Biochemist: Which surface of this putative gamma-glutamylcyclotransferase from Chloroflexota does the antibody Fv cover?

Structural biologist: A patch of helices and a neighboring strand, gripped mainly by heavy CDR-H3. All structures and binding outcomes here come from computation, with nothing measured.

Biochemist: Numbering runs sequentially along each chain. The target is: MMEKLFAYGTLCDPATQERLLGRTLGAGCPDTLRGYRLSRLRGIHTDYTIVQPQAGSTVSGTRYEVTDEELALLDAYEGEAYQRVSVTLISKTRAWLYCENPRSRFSHHIEPLESN

The starting antibody, our first reference, is: VH: QVQLVQSGAEVKKPGASVKVSCKASGYTSKNNMISWVRQAPGQGIEWMGWILLNSGISNYAQKVQGRVTMTTDRSTSTAYMDLRSLRSDDTAVYYCARFRIRRLSDDSFYYILDVWGQGTTVTVSS VL: DVVMTQSPLSLPVTLGQPASISCRSSQSLVDGNGNNFLNWFQQRPGQSPRRLIYKASNRDSGVPDRFSGSGSGTDFTLKISRVEAEDVGFYYCMQSMFIPLTFGGGTKVEIK

Step one is light Phe37Glu. The phenylalanine rests against target Arg19. What happens?

Structural biologist: The change is predicted to destabilize the complex severely, leaving no reliable binding geometry. Glutamate could pair with arginine, but this one may prefer an aromatic face to lie against.

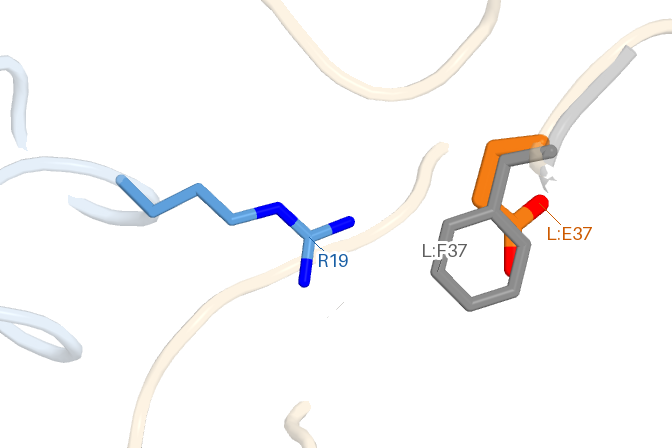
Light Phe37Glu near target Arg19, overlaid on the earlier pose, with the old side chain gray, the new one orange and target residues blue. These views use one predicted model apiece and draw its polar contacts as dashes; a bond that most other predictions lack is treated as absent in the text.

Biochemist: Step two combines heavy Trp50Asp, Leu104His and Ser105Asn. Trp50 covers target Ala72 and Leu73, the other two backbones hydrogen-bond to target Tyr48, and Ser105 also touches Thr46.

Structural biologist: Predicted binding is far weaker, and the placement becomes uncertain. Putting a charge against a nonpolar patch is a plausible cause, though the changes cannot be separated.

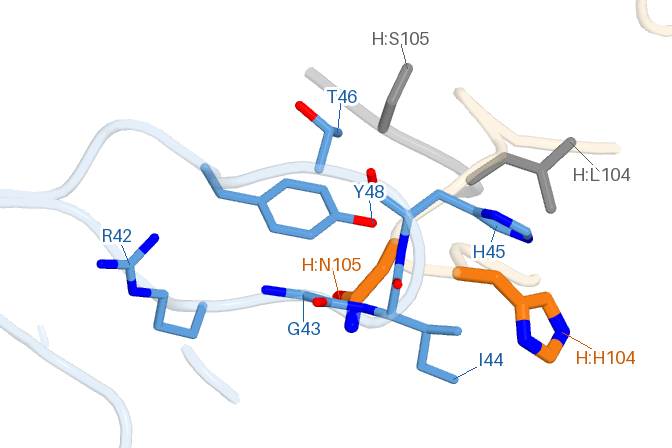
Heavy Ser105Asn and Leu104His, overlaid on the earlier pose, near target Thr46 and Tyr48.

Biochemist: Step three is heavy Phe109Ile. The ring sits against target Arg19, Leu20 and Tyr77, while its backbone hydrogen-bonds to Arg19.

Structural biologist: This is expected to hurt badly, and no dependable pose emerges. Isoleucine is also hydrophobic, so the flat ring's fit probably matters.

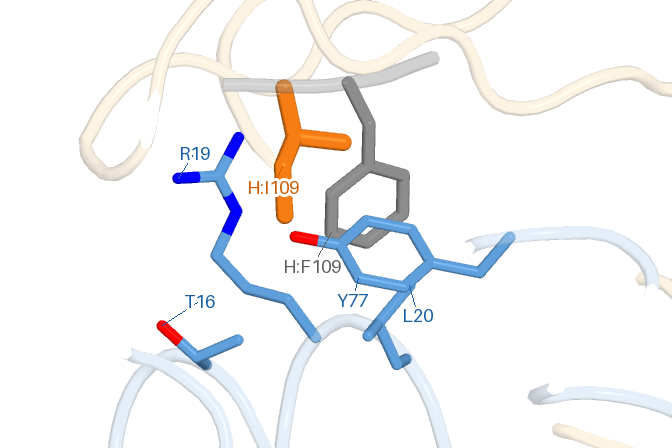
Heavy Phe109Ile beside target Arg19, Leu20 and Tyr77.

Biochemist: Step four makes heavy Ile57Lys, Ser58Thr and Phe109Tyr, plus light Phe37Tyr. Ile57 contacts target Asp68 and Glu69, Ser58 grazes Glu69, and both phenylalanines meet Arg19.

Structural biologist: The variant is predicted to bind much more weakly, with its position unresolved. Lysine looks suited to those acids, but the added hydroxyls may crowd the interface. No single change can be blamed.

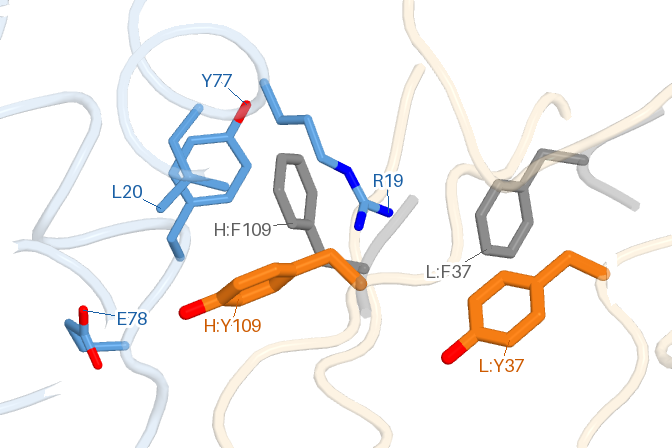
Heavy Phe109Tyr and light Phe37Tyr near target Arg19, Leu20 and Tyr77.

Biochemist: Step five is heavy Arg103Trp with light Ser96Ala and Phe98Tyr. Arg103 lies against target Tyr48 and Tyr77, hydrogen-bonds to Tyr77 and forms a salt bridge with Glu78. Phe98 contacts target Arg19, which Ser96 only brushes.

Structural biologist: Together they are predicted to impair binding greatly, with no trustworthy arrangement. I suspect the tryptophan, which cannot form that salt bridge.

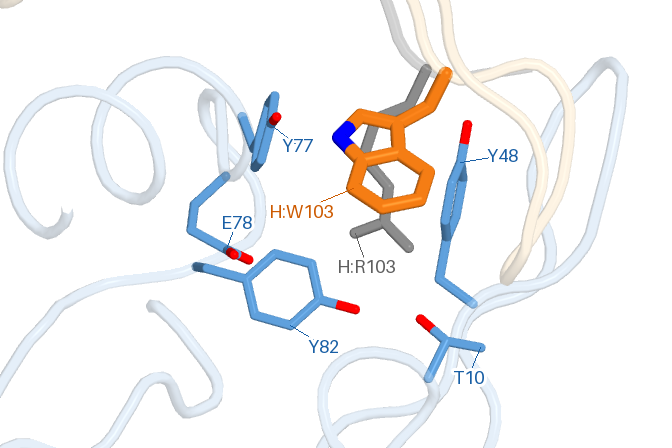
Heavy Arg103Trp among target Tyr48, Tyr77 and Glu78.

Biochemist: Step six is heavy Asn32Asp, at a CDR-H1 position without lasting target contact.

Structural biologist: It is predicted to improve binding and becomes the reference. Asp32 makes no lasting contact either. Elsewhere, heavy Asn31 gains a hydrogen bond to the target Asp75 backbone, and heavy Asp106 a salt bridge to target Arg40. Heavy Leu104 loses its bond to target Tyr48, and heavy Ser105 leaves Thr46. The effect seems indirect, and the contacts don't settle its cause.

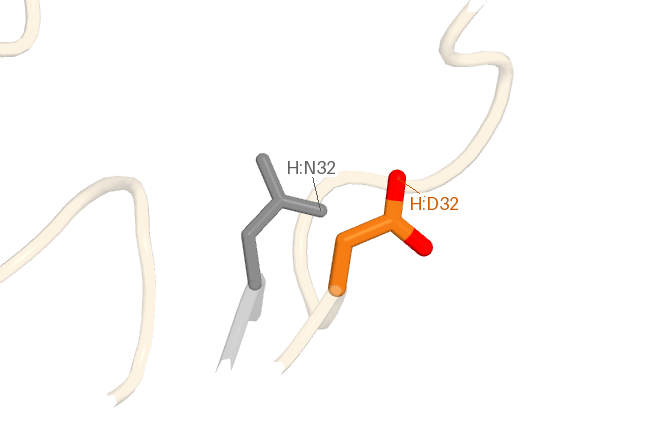
Heavy Asn32Asp, with no target residue close enough to draw.

Biochemist: Step seven is heavy Arg103Phe. The arginine now hydrogen-bonds to target Thr10 and Tyr82, while still meeting Tyr48, Tyr77 and Glu78.

Structural biologist: Predicted binding is far weaker, without a credible pose. This isolates the position, suggesting that a ring cannot replace arginine's charge and hydrogen bonds, even beside tyrosines.

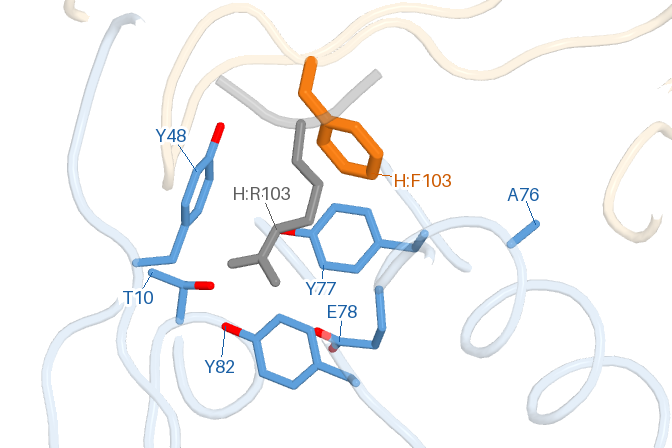
Heavy Arg103Phe near target Thr10, Tyr48, Tyr77, Glu78 and Tyr82.

Biochemist: Step eight brings heavy Lys30Thr and Asp106Pro, with light Met97Leu. Lys30 has no stable contact. Asp106 pairs with target Arg40, touches Tyr48 and hydrogen-bonds to Thr49 and, through its backbone, Thr10 and Tyr77. Met97 contacts target Arg19, including a backbone hydrogen bond.

Structural biologist: The set is expected to hurt greatly. Thr30 stays clear and Leu97 preserves the Arg19 contacts. Pro106 nestles against target Thr10, Thr46 and Tyr48, but of the polar links keeps only that to Tyr77. Lacking a carboxylate and a backbone NH, proline is the likeliest cause.

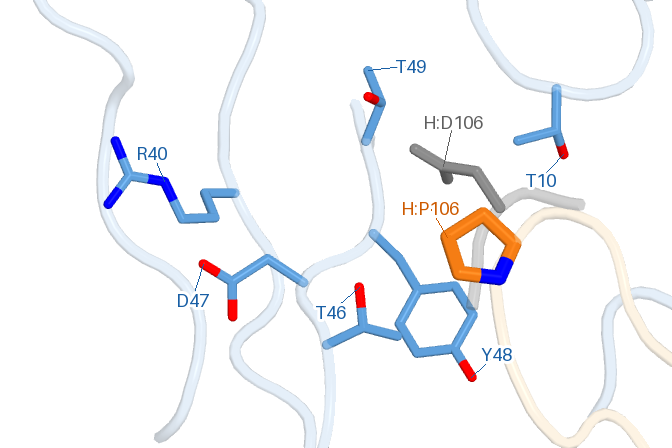
Heavy Asp106Pro near target Thr10, Arg40, Tyr48 and Thr49.

Biochemist: Step nine has heavy Met33Leu, Asp106Glu and Tyr111Phe, plus light Phe98Tyr. Asp106 holds that same network, Met33 skims target Leu73 and Ala76, Tyr111 skims Arg19 and Leu20, and Phe98 meets Arg19.

Structural biologist: This combination is predicted to stabilize the complex, so it is our new reference. Glu106 keeps the hydrogen bonds to target Thr10 and Thr49 and fits against both, though the Arg40 bridge and Tyr77 bond go. Phe111 settles onto target Leu20, while Leu33 and Tyr98 behave like their predecessors. Closer nonpolar contact with preserved hydrogen bonding may explain the gain, but the credit is shared.

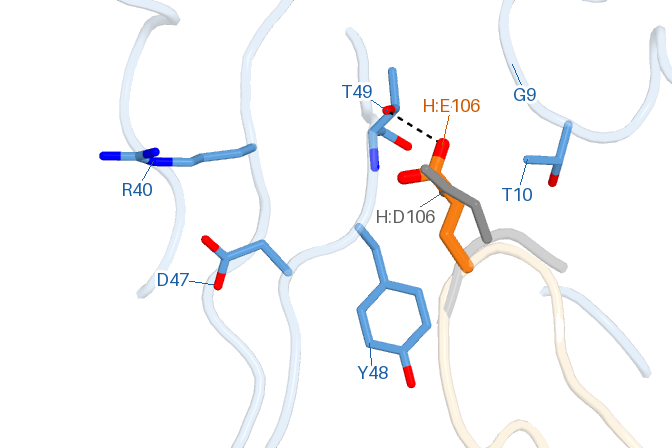
Heavy Asp106Glu near target Thr10, Arg40, Tyr48 and Thr49.

Biochemist: Step ten puts leucine at three sites: heavy Ile101Leu and Phe111Leu, and light Phe37Leu. Ile101 contacts target Leu73, Ala76 and Tyr77, Phe111 meets Leu20, and Phe37 meets Arg19.

Structural biologist: The variant is predicted to bind more weakly. Leu101 touches target Leu20 and Tyr77 but leaves Leu73 and Ala76. Leu111 loses steady contact, and Leu37 hardly reaches Arg19. Leucine probably fills these spaces less well.

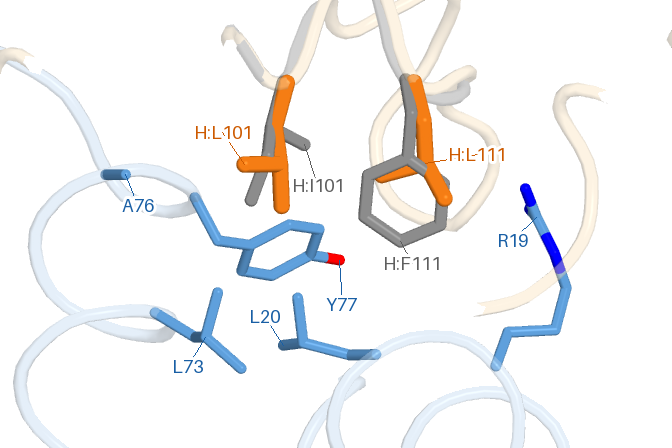
Heavy Ile101Leu and Phe111Leu near target Leu20, Leu73, Ala76 and Tyr77.

Biochemist: Step eleven is heavy Leu52Ile and Ser105Gly with light Ser96Thr. Leu52 grazes target Ala72, Ser105 is back against Thr46, and Ser96 brushes Arg19.

Structural biologist: These changes are predicted to impair binding. Ile52 sits closer to target Ala72, heavy Ile57 trades Asp68 for Ala72, and Thr96 remains peripheral. Gly105 only skims target Thr46 and Tyr48, so lost contact and a floppier loop could be responsible.

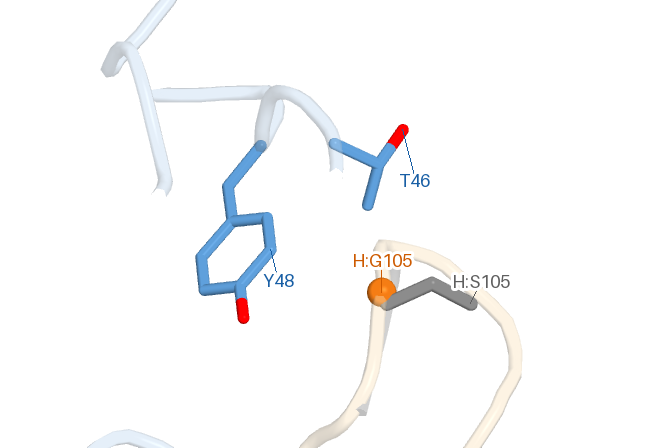
Heavy Ser105Gly beside target Thr46 and Tyr48.

Biochemist: Step twelve is heavy Leu52Asn and Tyr110His, with light Pro100Asn. Leu52 and Tyr110 lightly touch target Ala72 and Arg19, respectively, and Pro100 has no persistent contact.

Structural biologist: Predicted binding is stronger, and this becomes the reference. Asn52 hydrogen-bonds to the target Ala72 backbone, while His110 and Asn100 add no direct contact. Light Ile99 gains a backbone-to-backbone bond with target Arg19 and contact with Leu20, perhaps because replacing the adjacent proline lets CDR-L3 adjust. Either gain could contribute.

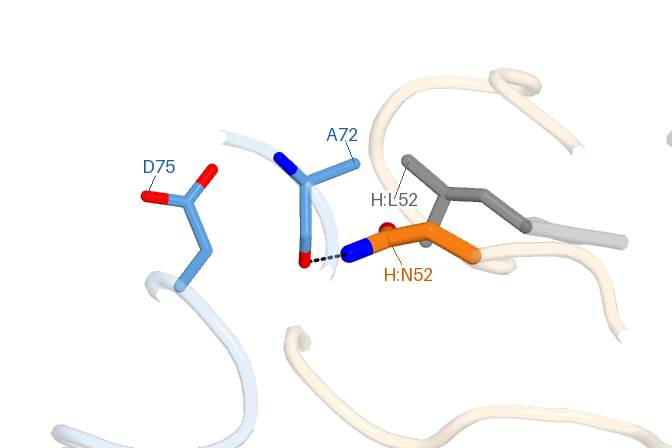
Heavy Leu52Asn near target Ala72 and Asp75.

Biochemist: Step thirteen combines heavy Leu33Ile, Ile101Leu and Ser105Asn with light Tyr98Arg. Leu33 now contacts target Ala76, Ile101 spans Leu20, Leu73, Ala76 and Tyr77, Ser105 meets Thr46, and Tyr98 meets Arg19.

Structural biologist: They are predicted to destabilize the complex sharply. Ile33 and Asn105 keep their contacts, but Leu101 again loses target Leu73, and heavy Arg103 loses its hydrogen bond to Tyr77. Arg98 only grazes target Glu18 and Arg19. Repulsion between the arginines may add to the poorer fit.

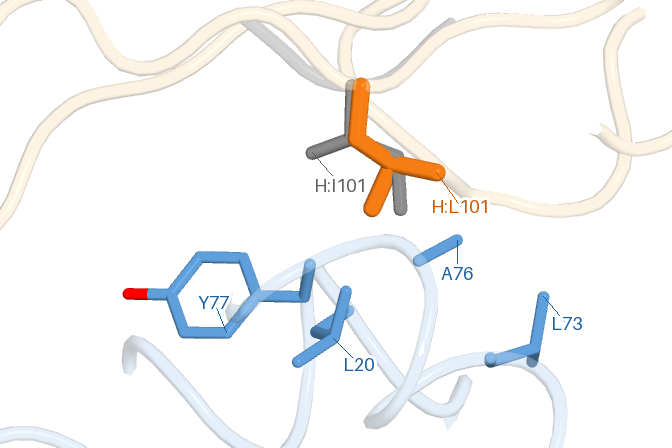
Heavy Ile101Leu among target Leu20, Leu73, Ala76 and Tyr77.

Biochemist: Step fourteen is heavy Phe109Val and Phe111Leu with light Asp31Asn. Both rings contact target Leu20, Phe109 also meets Arg19 and Tyr77, and Asp31 brushes Arg19.

Structural biologist: This is expected to hurt. Val109 retains target Arg19 and Tyr77, and Asn31 stays marginal, but neither Val109 nor Leu111 reaches Leu20. Heavy Glu106 also loses target Thr10. Uncovering Leu20 probably contributes, although the contacts don't explain why this variant fares less badly than isoleucine at 109.

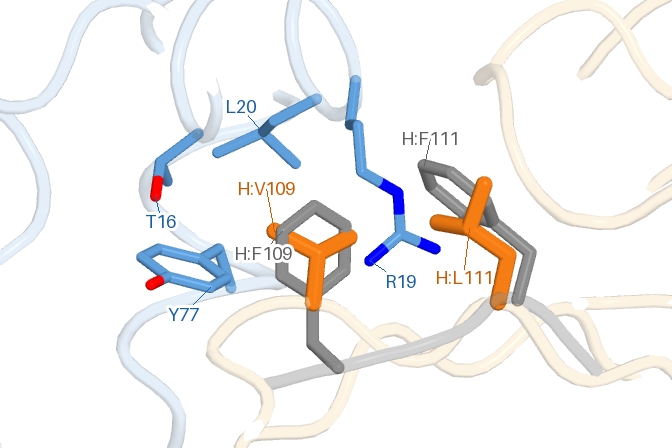
Heavy Phe109Val and Phe111Leu near target Arg19, Leu20 and Tyr77.

Biochemist: Which design is best overall?

Structural biologist: The one from step twelve, predicted to bind far more tightly than the start, with a confidently modelled interface. It carries heavy Asn32Asp, Met33Leu, Leu52Asn, Asp106Glu, Tyr110His and Tyr111Phe, plus light Phe98Tyr and Pro100Asn.

Its sequence is: VH: QVQLVQSGAEVKKPGASVKVSCKASGYTSKNDLISWVRQAPGQGIEWMGWINLNSGISNYAQKVQGRVTMTTDRSTSTAYMDLRSLRSDDTAVYYCARFRIRRLSEDSFHFILDVWGQGTTVTVSS VL: DVVMTQSPLSLPVTLGQPASISCRSSQSLVDGNGNNFLNWFQQRPGQSPRRLIYKASNRDSGVPDRFSGSGSGTDFTLKISRVEAEDVGFYYCMQSMYINLTFGGGTKVEIK

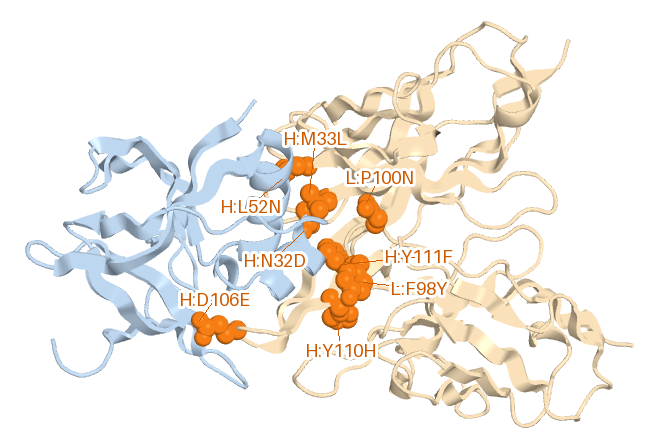
The final complex, with the target pale blue, the binder pale orange and changed side chains as orange spheres.

Biochemist: So what does this target want?

Structural biologist: The predictions favor aromatic cover around target Arg19 and Leu20, from heavy Phe109 and Phe111 and light Phe37 and Tyr98, with backbone hydrogen bonds to Arg19. They favor heavy Arg103 facing target Glu78, and an acidic residue at heavy 106 bonding to target Thr10 and Thr49. Along target Ala72 to Tyr77, they favor nonpolar heavy Trp50 and Ile101, with heavy Asn52 reaching the backbone.

They argue against replacing heavy Arg103 with a ring, heavy Phe109 with an aliphatic side chain, or light Phe37 with an acid. Proline at heavy 106, glycine at 105, leucine at 101 or 111, and arginine at light 98 also look unfavorable, though that evidence comes only from combined changes.